Binder mutations against the HTH-type transcriptional regulator YazB

Target, YazB from Bacillales: METNELAARIRAFRKLKGVTQIELAELLGISVSIVGSIERGTRKADARTINRIAEVLGVEPEDLLPSTLVERS

Starting minibinder: SPPLTDEQLREARQAFNSLMMELRARARRGDREAARLRELLLQALIMFLEGVEAGDWAMAREAMRRSREVGRAAVRSA

Here is the predicted structure of the unmutated complex.
């Protein structure tokens, strides 16, 4: 589902950086169950959580957000 | 399509990461073509990971071909 693009991007960058779900949860200070739910798209990450994920994975928040505005350039 | 080996998977992930880092750096300097190419590369990465998870090796290999096309375009636009 296109509404889960955020979730797919988080999973993609986590895997690209070689970080496990457990490691990501530890770095964020949340449970691995919550990380899993975010990556499946069954739990919406709020802006603060998105910013923390980006920081932990060494990417920009814009890299995680849906690309719906990219086409406006 | 035959499964990718562990070595092939590692090499593919390294190639994706290297090109992603290059294109991010160029995009931050205002290179609009690099920004466009970075988005295409991200979509290829998502396709690659989905293919690997599903055991759909044709999909994974198509994603790898797309990433190589992005790499060639990045060289032409550098």

All structures and binding effects described here were computed, and none was measured.

1. L42→Q replaced a leucine in the binder's second helix that lay against target R9 and F13. The predicted effect of L42→Q was affinity-reducing. The variant could not be placed reliably on the target, so its contacts were unknown. A polar amide probably suited the F13 ring less well than leucine did. The starting design remained the parent.

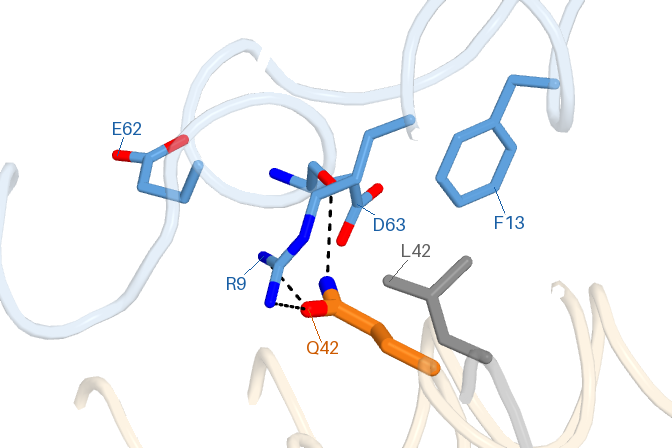
L42→Q near target R9, F13, E62 and D63, with the old side chain in gray, the new one in orange and target residues in blue. Each close-up shows one of several predicted models, with close polar atoms joined by dashes; the text goes by what most predictions agree on, which may be fewer bonds.

2. R38→Y + E39→Y changed two charged residues in helix 2, which had formed salt bridges with target D63 and R9, respectively. The variant showed essentially unchanged predicted binding and was not kept. Binder Y38 hydrogen-bonded to target D63, while Y39 only grazed target R9 and L69. Binder R24 lost its bonds to target G58 and E60, and binder R28 settled against E60. The new contacts may have offset the losses.

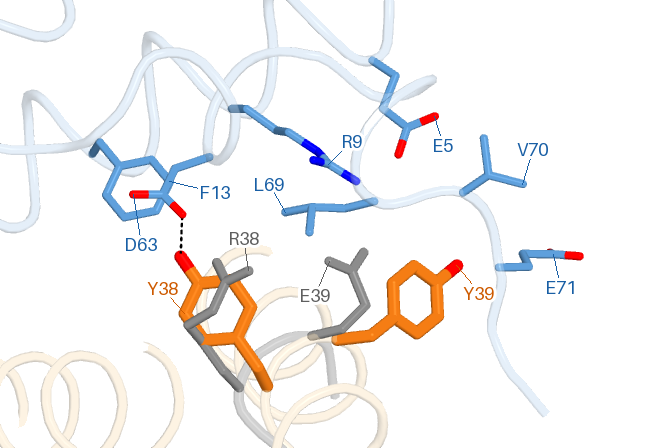
R38→Y + E39→Y with target E5, R9, D63 and L69.

3. L42→E + Q43→F altered the helix 2 leucine that touched target R9 and F13, along with the glutamine that hydrogen-bonded to target E5. Carrying both mutations, the binder was predicted to attach far less firmly than the parent. No dependable bound arrangement emerged. Burying a carboxylate beside F13 was a plausible cost, though it could not be separated from the effect of replacing Q43.

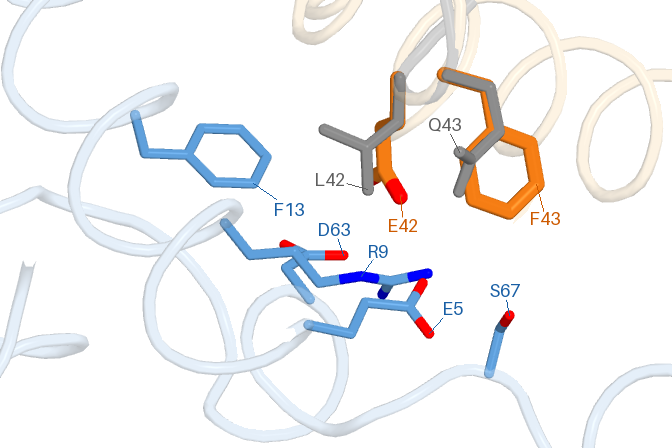
L42→E + Q43→F laid onto the parent's pose, with target E5, R9, F13 and D63.

4. R38→K + A60→V exchanged the helix 2 arginine paired with target D63 and a helix 3 alanine that had no steady target contact. As a variant of the parent, it was predicted to be about equally effective and was not carried forward. Binder K38 kept the salt bridge, and V60 made no lasting contact. Either positive side chain seemed able to serve D63.

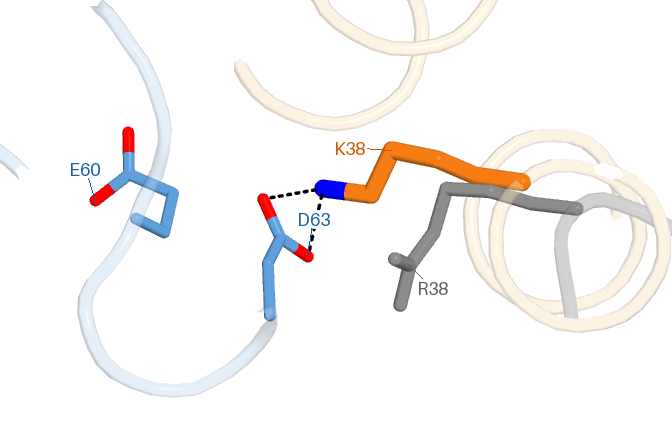
R38→K with target E60 and D63.

5. R24→S + L42→R changed one residue in each of the first two helices. Binder R24 had hydrogen-bonded to the backbone of target G58, touched V59 and formed salt bridges with E60 and D63, while binder L42 had rested on target R9 and F13. The variant's predicted binding underperformed the parent's. Its position on the target was uncertain. Losing the long arginine's reach, placing a charge beside F13, or both could have been responsible.

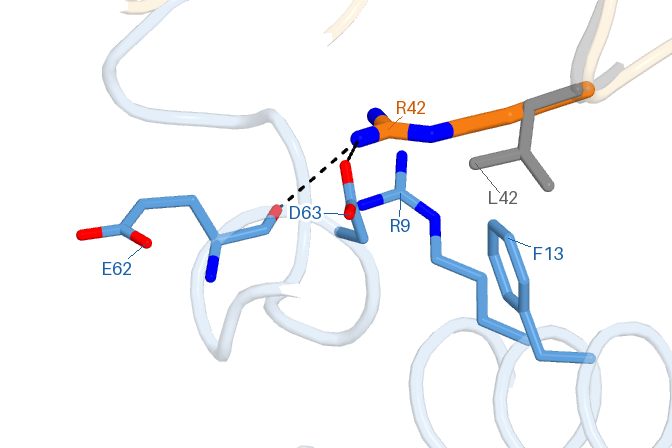
L42→R with target R9, F13, E62 and D63.

6. L45→V shortened a helix 2 side chain that contacted target A12 and L16. With L45→V in place, the target was predicted to be engaged about as well as by the parent, which was retained. Valine kept only the L16 contact, but binder F16 now leaned on target L16 and binder N17 hydrogen-bonded to its backbone. These adjustments may have compensated for the smaller side chain.

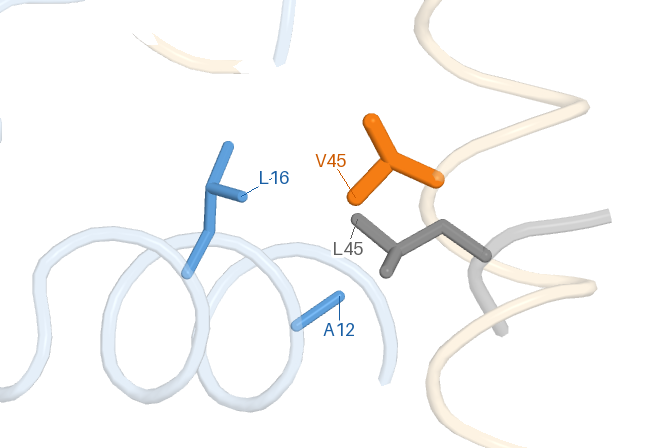
L45→V with target A12 and L16.

7. F16→E + L49→K put charges at two nonpolar binder positions. F16 in helix 1 had brushed target L16, and L49 in helix 2 had lain against target A12 and K15. The pair was predicted to be strongly affinity-reducing. Modelling gave no trustworthy complex. Lysine may have been repelled by target K15, and glutamate may have been a poor neighbor for L16, but neither mutation was tested alone.

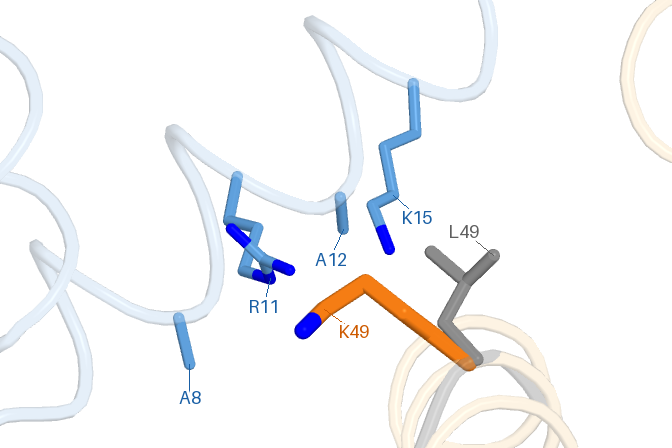
L49→K laid onto the parent's pose, with target A8, R11, A12 and K15.

8. R38→K + L49→N changed the helix 2 arginine paired with target D63 and the leucine touching target A12 and K15. The variant showed greatly improved predicted binding and became the parent. Binder K38 preserved the salt bridge and N49 hydrogen-bonded to the backbone of target A12, although binder R24 lost its contact with target V59 and its salt bridge to E60. Because R38→K had made little difference in variant 4, N49 was the likelier source of the gain. Its short, neutral amide could bond to the backbone without bringing a charge near K15.

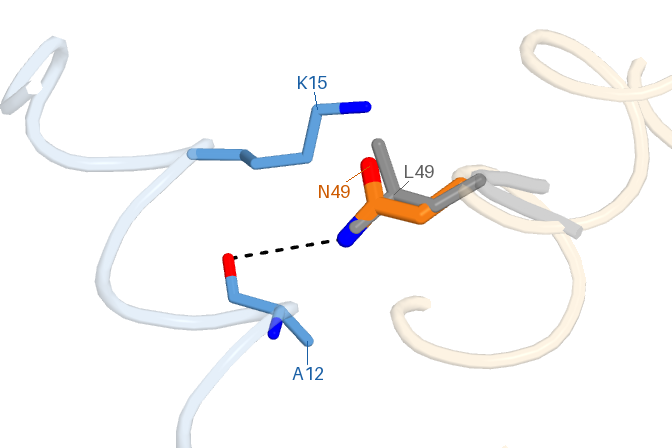
L49→N with target A12 and K15.

9. N17→W enlarged a helix 1 residue that touched target L16 and hydrogen-bonded to target K17. Carrying N17→W, the binder was expected to attach about as firmly as the parent, and the mutation was not kept. Tryptophan spread across target L16, K17 and V59 but gave up the hydrogen bond. The added nonpolar contact apparently only balanced that loss.

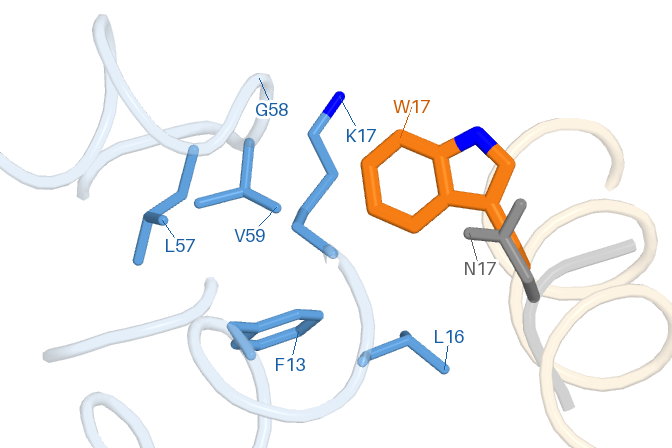
N17→W with target F13, L16, K17 and V59.

10. R13→P + L45→P placed prolines in helices 1 and 2, where binder R13 had touched target L16 and binder L45 had touched target A12 and L16. This variant of the parent was predicted to be a much weaker binder. Both prolines still reached L16, and P45 also met target F13, but binder E39 and Q43 lost their bonds to target R9 and E5. Proline lacks the backbone hydrogen-bond donor that a helix relies on, so strain in one or both helices was a likely cause.

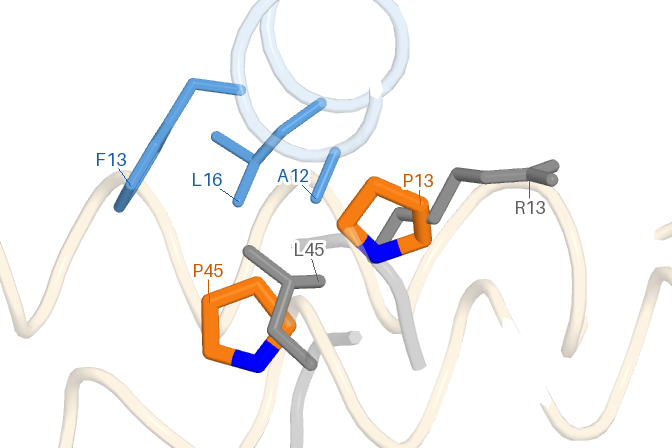
R13→P + L45→P with target A12, F13 and L16.

11. M20→Y replaced a helix 1 methionine that rested on target F13. The variant's predicted binding far outperformed the parent's, and it became the new parent. Tyrosine kept the F13 contact, extended to target V59 and D63, and hydrogen-bonded to both D63 and the backbone of target E60. Binder R24 also regained its salt bridge with E60. Tyrosine probably suited this mixed surface because its ring covered the nonpolar part while its hydroxyl reached the polar edge.

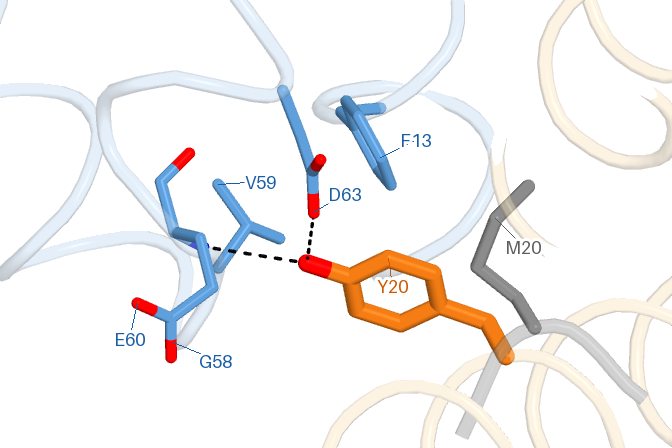
M20→Y with target F13, V59, E60 and D63.

12. N17→S + Y20→L reduced two helix 1 side chains. Binder N17 had contacted target L16 and K17, and Y20 had spanned target F13, V59, E60 and D63. With both mutations in place, the target was predicted to be engaged far worse than by the parent. Serine scarcely reached L16, and leucine kept only F13. Binder R24 also traded its bonds to target G58 and E60 for a salt bridge with D63. Losing the tyrosine's hydrogen bonds probably mattered, given variant 11, though serine may have added to the cost.

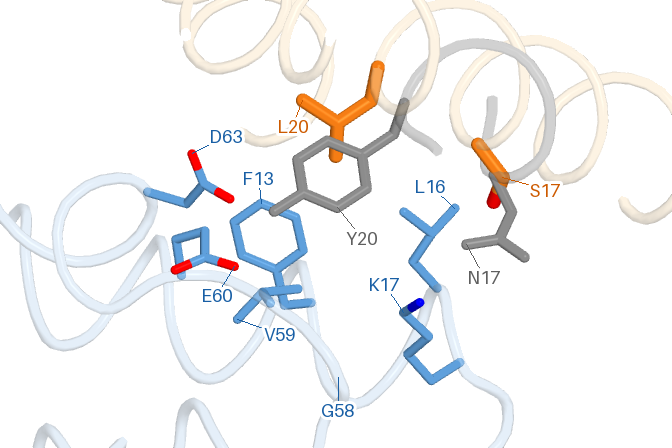
N17→S + Y20→L with target F13, L16, K17, V59, E60 and D63.

13. E39→P + L45→I changed the helix 2 glutamate paired with target R9 and the leucine lying across target A12, F13 and L16. The combination was computed to be roughly affinity-neutral and was not kept. Binder P39 made no stable target contact, I45 held on to target F13 and L16, and binder F16 gained contact with L16. The salt bridge to R9 appeared dispensable, and the cost of a proline seemed to depend on its position.

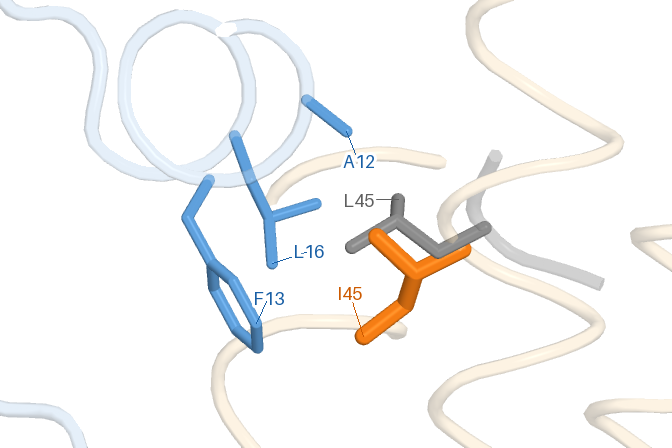
L45→I with target A12, F13 and L16.

14. R24→H + L42→Y introduced rings into helices 1 and 2. Binder R24 had bonded to target E60 and the G58 backbone, and L42 had touched target F13 and D63. The variant showed sharply reduced predicted binding. Histidine touched E60 but made neither bond, while Y42 contacted F13 and hydrogen-bonded to target R9. Binder Y20 and R28 also lost their bonds to E60. Either the shorter histidine or the bulkier tyrosine may have unsettled the network around this target loop.

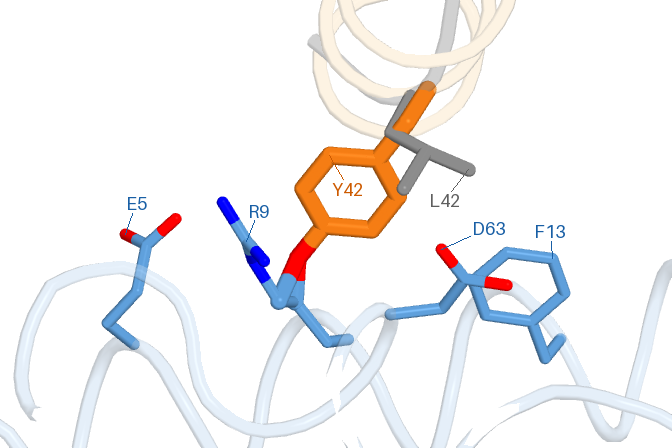
L42→Y with target E5, R9, F13 and D63.

15. N17→L + K38→H replaced the helix 1 asparagine that hydrogen-bonded to target K17 and the helix 2 lysine that formed a salt bridge with target D63. Carrying the pair, the binder was predicted to attach much less firmly. Leucine touched target L16 and K17 without a hydrogen bond, histidine made a hydrogen bond to D63 in place of the salt bridge, and binder Y20 lost its bond to the target E60 backbone. Similar losses at positions 17 and 38 had been tolerated separately in earlier parents, so their combination or the disturbance of Y20 may have mattered.

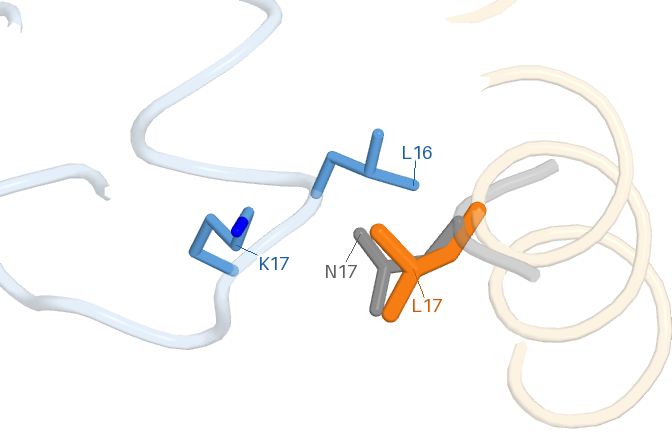
N17→L with target L16 and K17.

16. I46→Y changed a helix 2 isoleucine that lay against target R9. As a variant of the parent, I46→Y was predicted to be a weaker binder. Tyrosine retained R9 and added target A12, so the contacts did not explain the decline. The ring may simply have been too bulky to sit comfortably against the target helix.

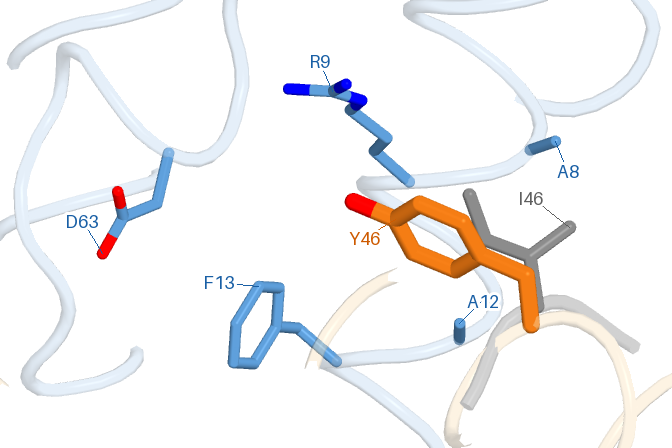
I46→Y with target A8, R9, A12 and F13.

17. L42→I + I46→L swapped two isomeric residues in helix 2, the first touching target F13 and D63 and the second target R9. The variant's predicted binding outperformed the parent's, and both mutations were carried forward. Binder I42 kept the same partners, while L46 reached target A8 as well as R9. Moving the branch points probably improved the fit without adding bulk, although neither mutation could be credited alone.

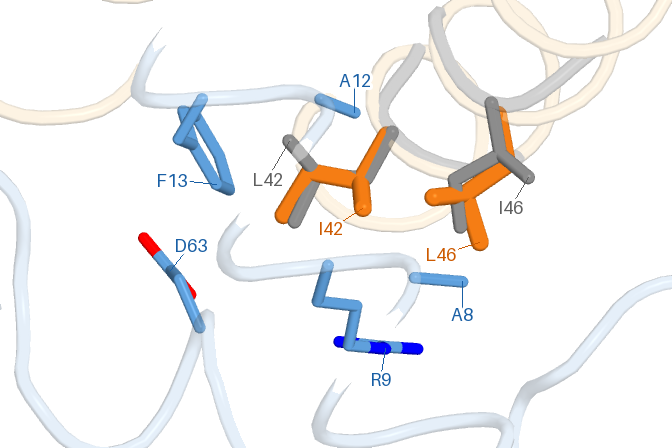
L42→I + I46→L with target A8, R9, F13 and D63.

18. N17→D + I42→V altered the helix 1 asparagine that touched target L16 and hydrogen-bonded to K17, and the helix 2 isoleucine on target F13 and D63. With both in place, the target was predicted to be engaged about as well as by the parent, which was retained. Binder D17 formed a salt bridge with target K17, and V42 kept both partners. Binder K38 gained a salt bridge to target E62, while L46 lost target A8. The new charge pairs may have been worth little near solvent, or been offset by looser packing.

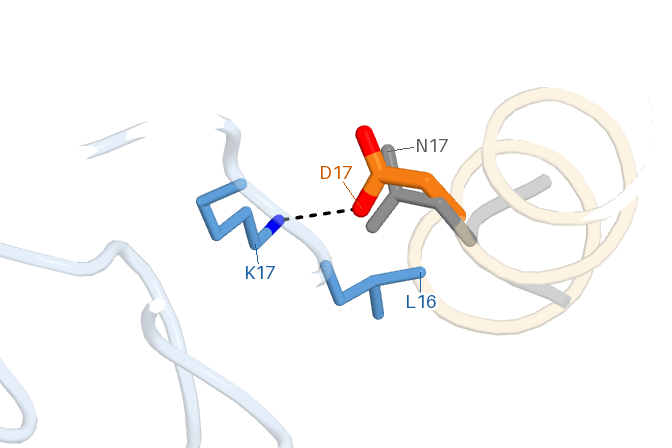
N17→D with target L16 and K17.

The best design was variant 17, which carried M20→Y + R38→K + L42→I + I46→L + L49→N. It was predicted to bind far better than the starting design, and its interface was modelled with confidence.

Final sequence: SPPLTDEQLREARQAFNSLYMELRARARRGDREAARLKELLIQALLMFNEGVEAGDWAMAREAMRRSREVGRAAVRSA

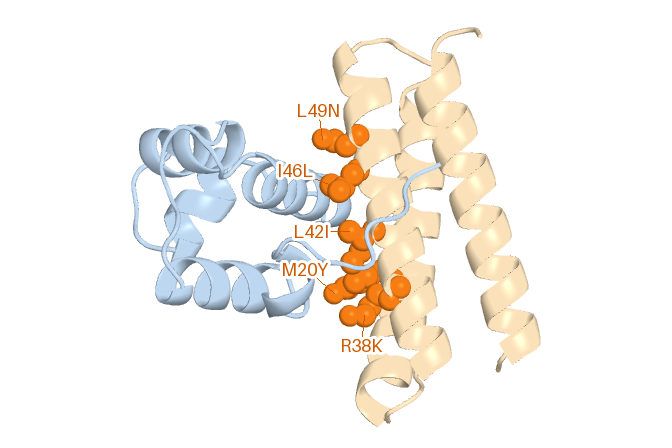
The whole final complex, with the target in pale blue, the binder in pale orange and the side chains that differ from the start as orange spheres.

The predictions favored a binder that covered the nonpolar patch at target A12, F13 and L16 and made hydrogen bonds at its edges. The clearest preference was for tyrosine at binder position 20, where one side chain joined target F13 to V59, E60 and D63. Asparagine at position 49 was the likely source of the other large gain, although the final model showed it resting against target A12 without the earlier backbone hydrogen bond. Binder positions 42, 45 and 46 suited aliphatic side chains of moderate size. Isoleucine, leucine and leucine, respectively, made the best combination tried, with valine tolerated at 42 and 45.

Around this center, the favored design set binder R24 and R28 against target E60, K38 against target D63, and E53 against target R11 and K15, though R28 and E53 were never mutated. Binder position 39 was permissive, and position 17 accepted tryptophan or aspartate without a clear gain. The predictions argued against glutamine at 42 and tyrosine at 46. On the weaker evidence of paired mutations, they also disfavored charged or aromatic residues at 42, shorter replacements for R24, glutamate at 16 with lysine at 49, prolines at 13 and 45, and changes that cost Y20 its hydrogen bond to the target backbone.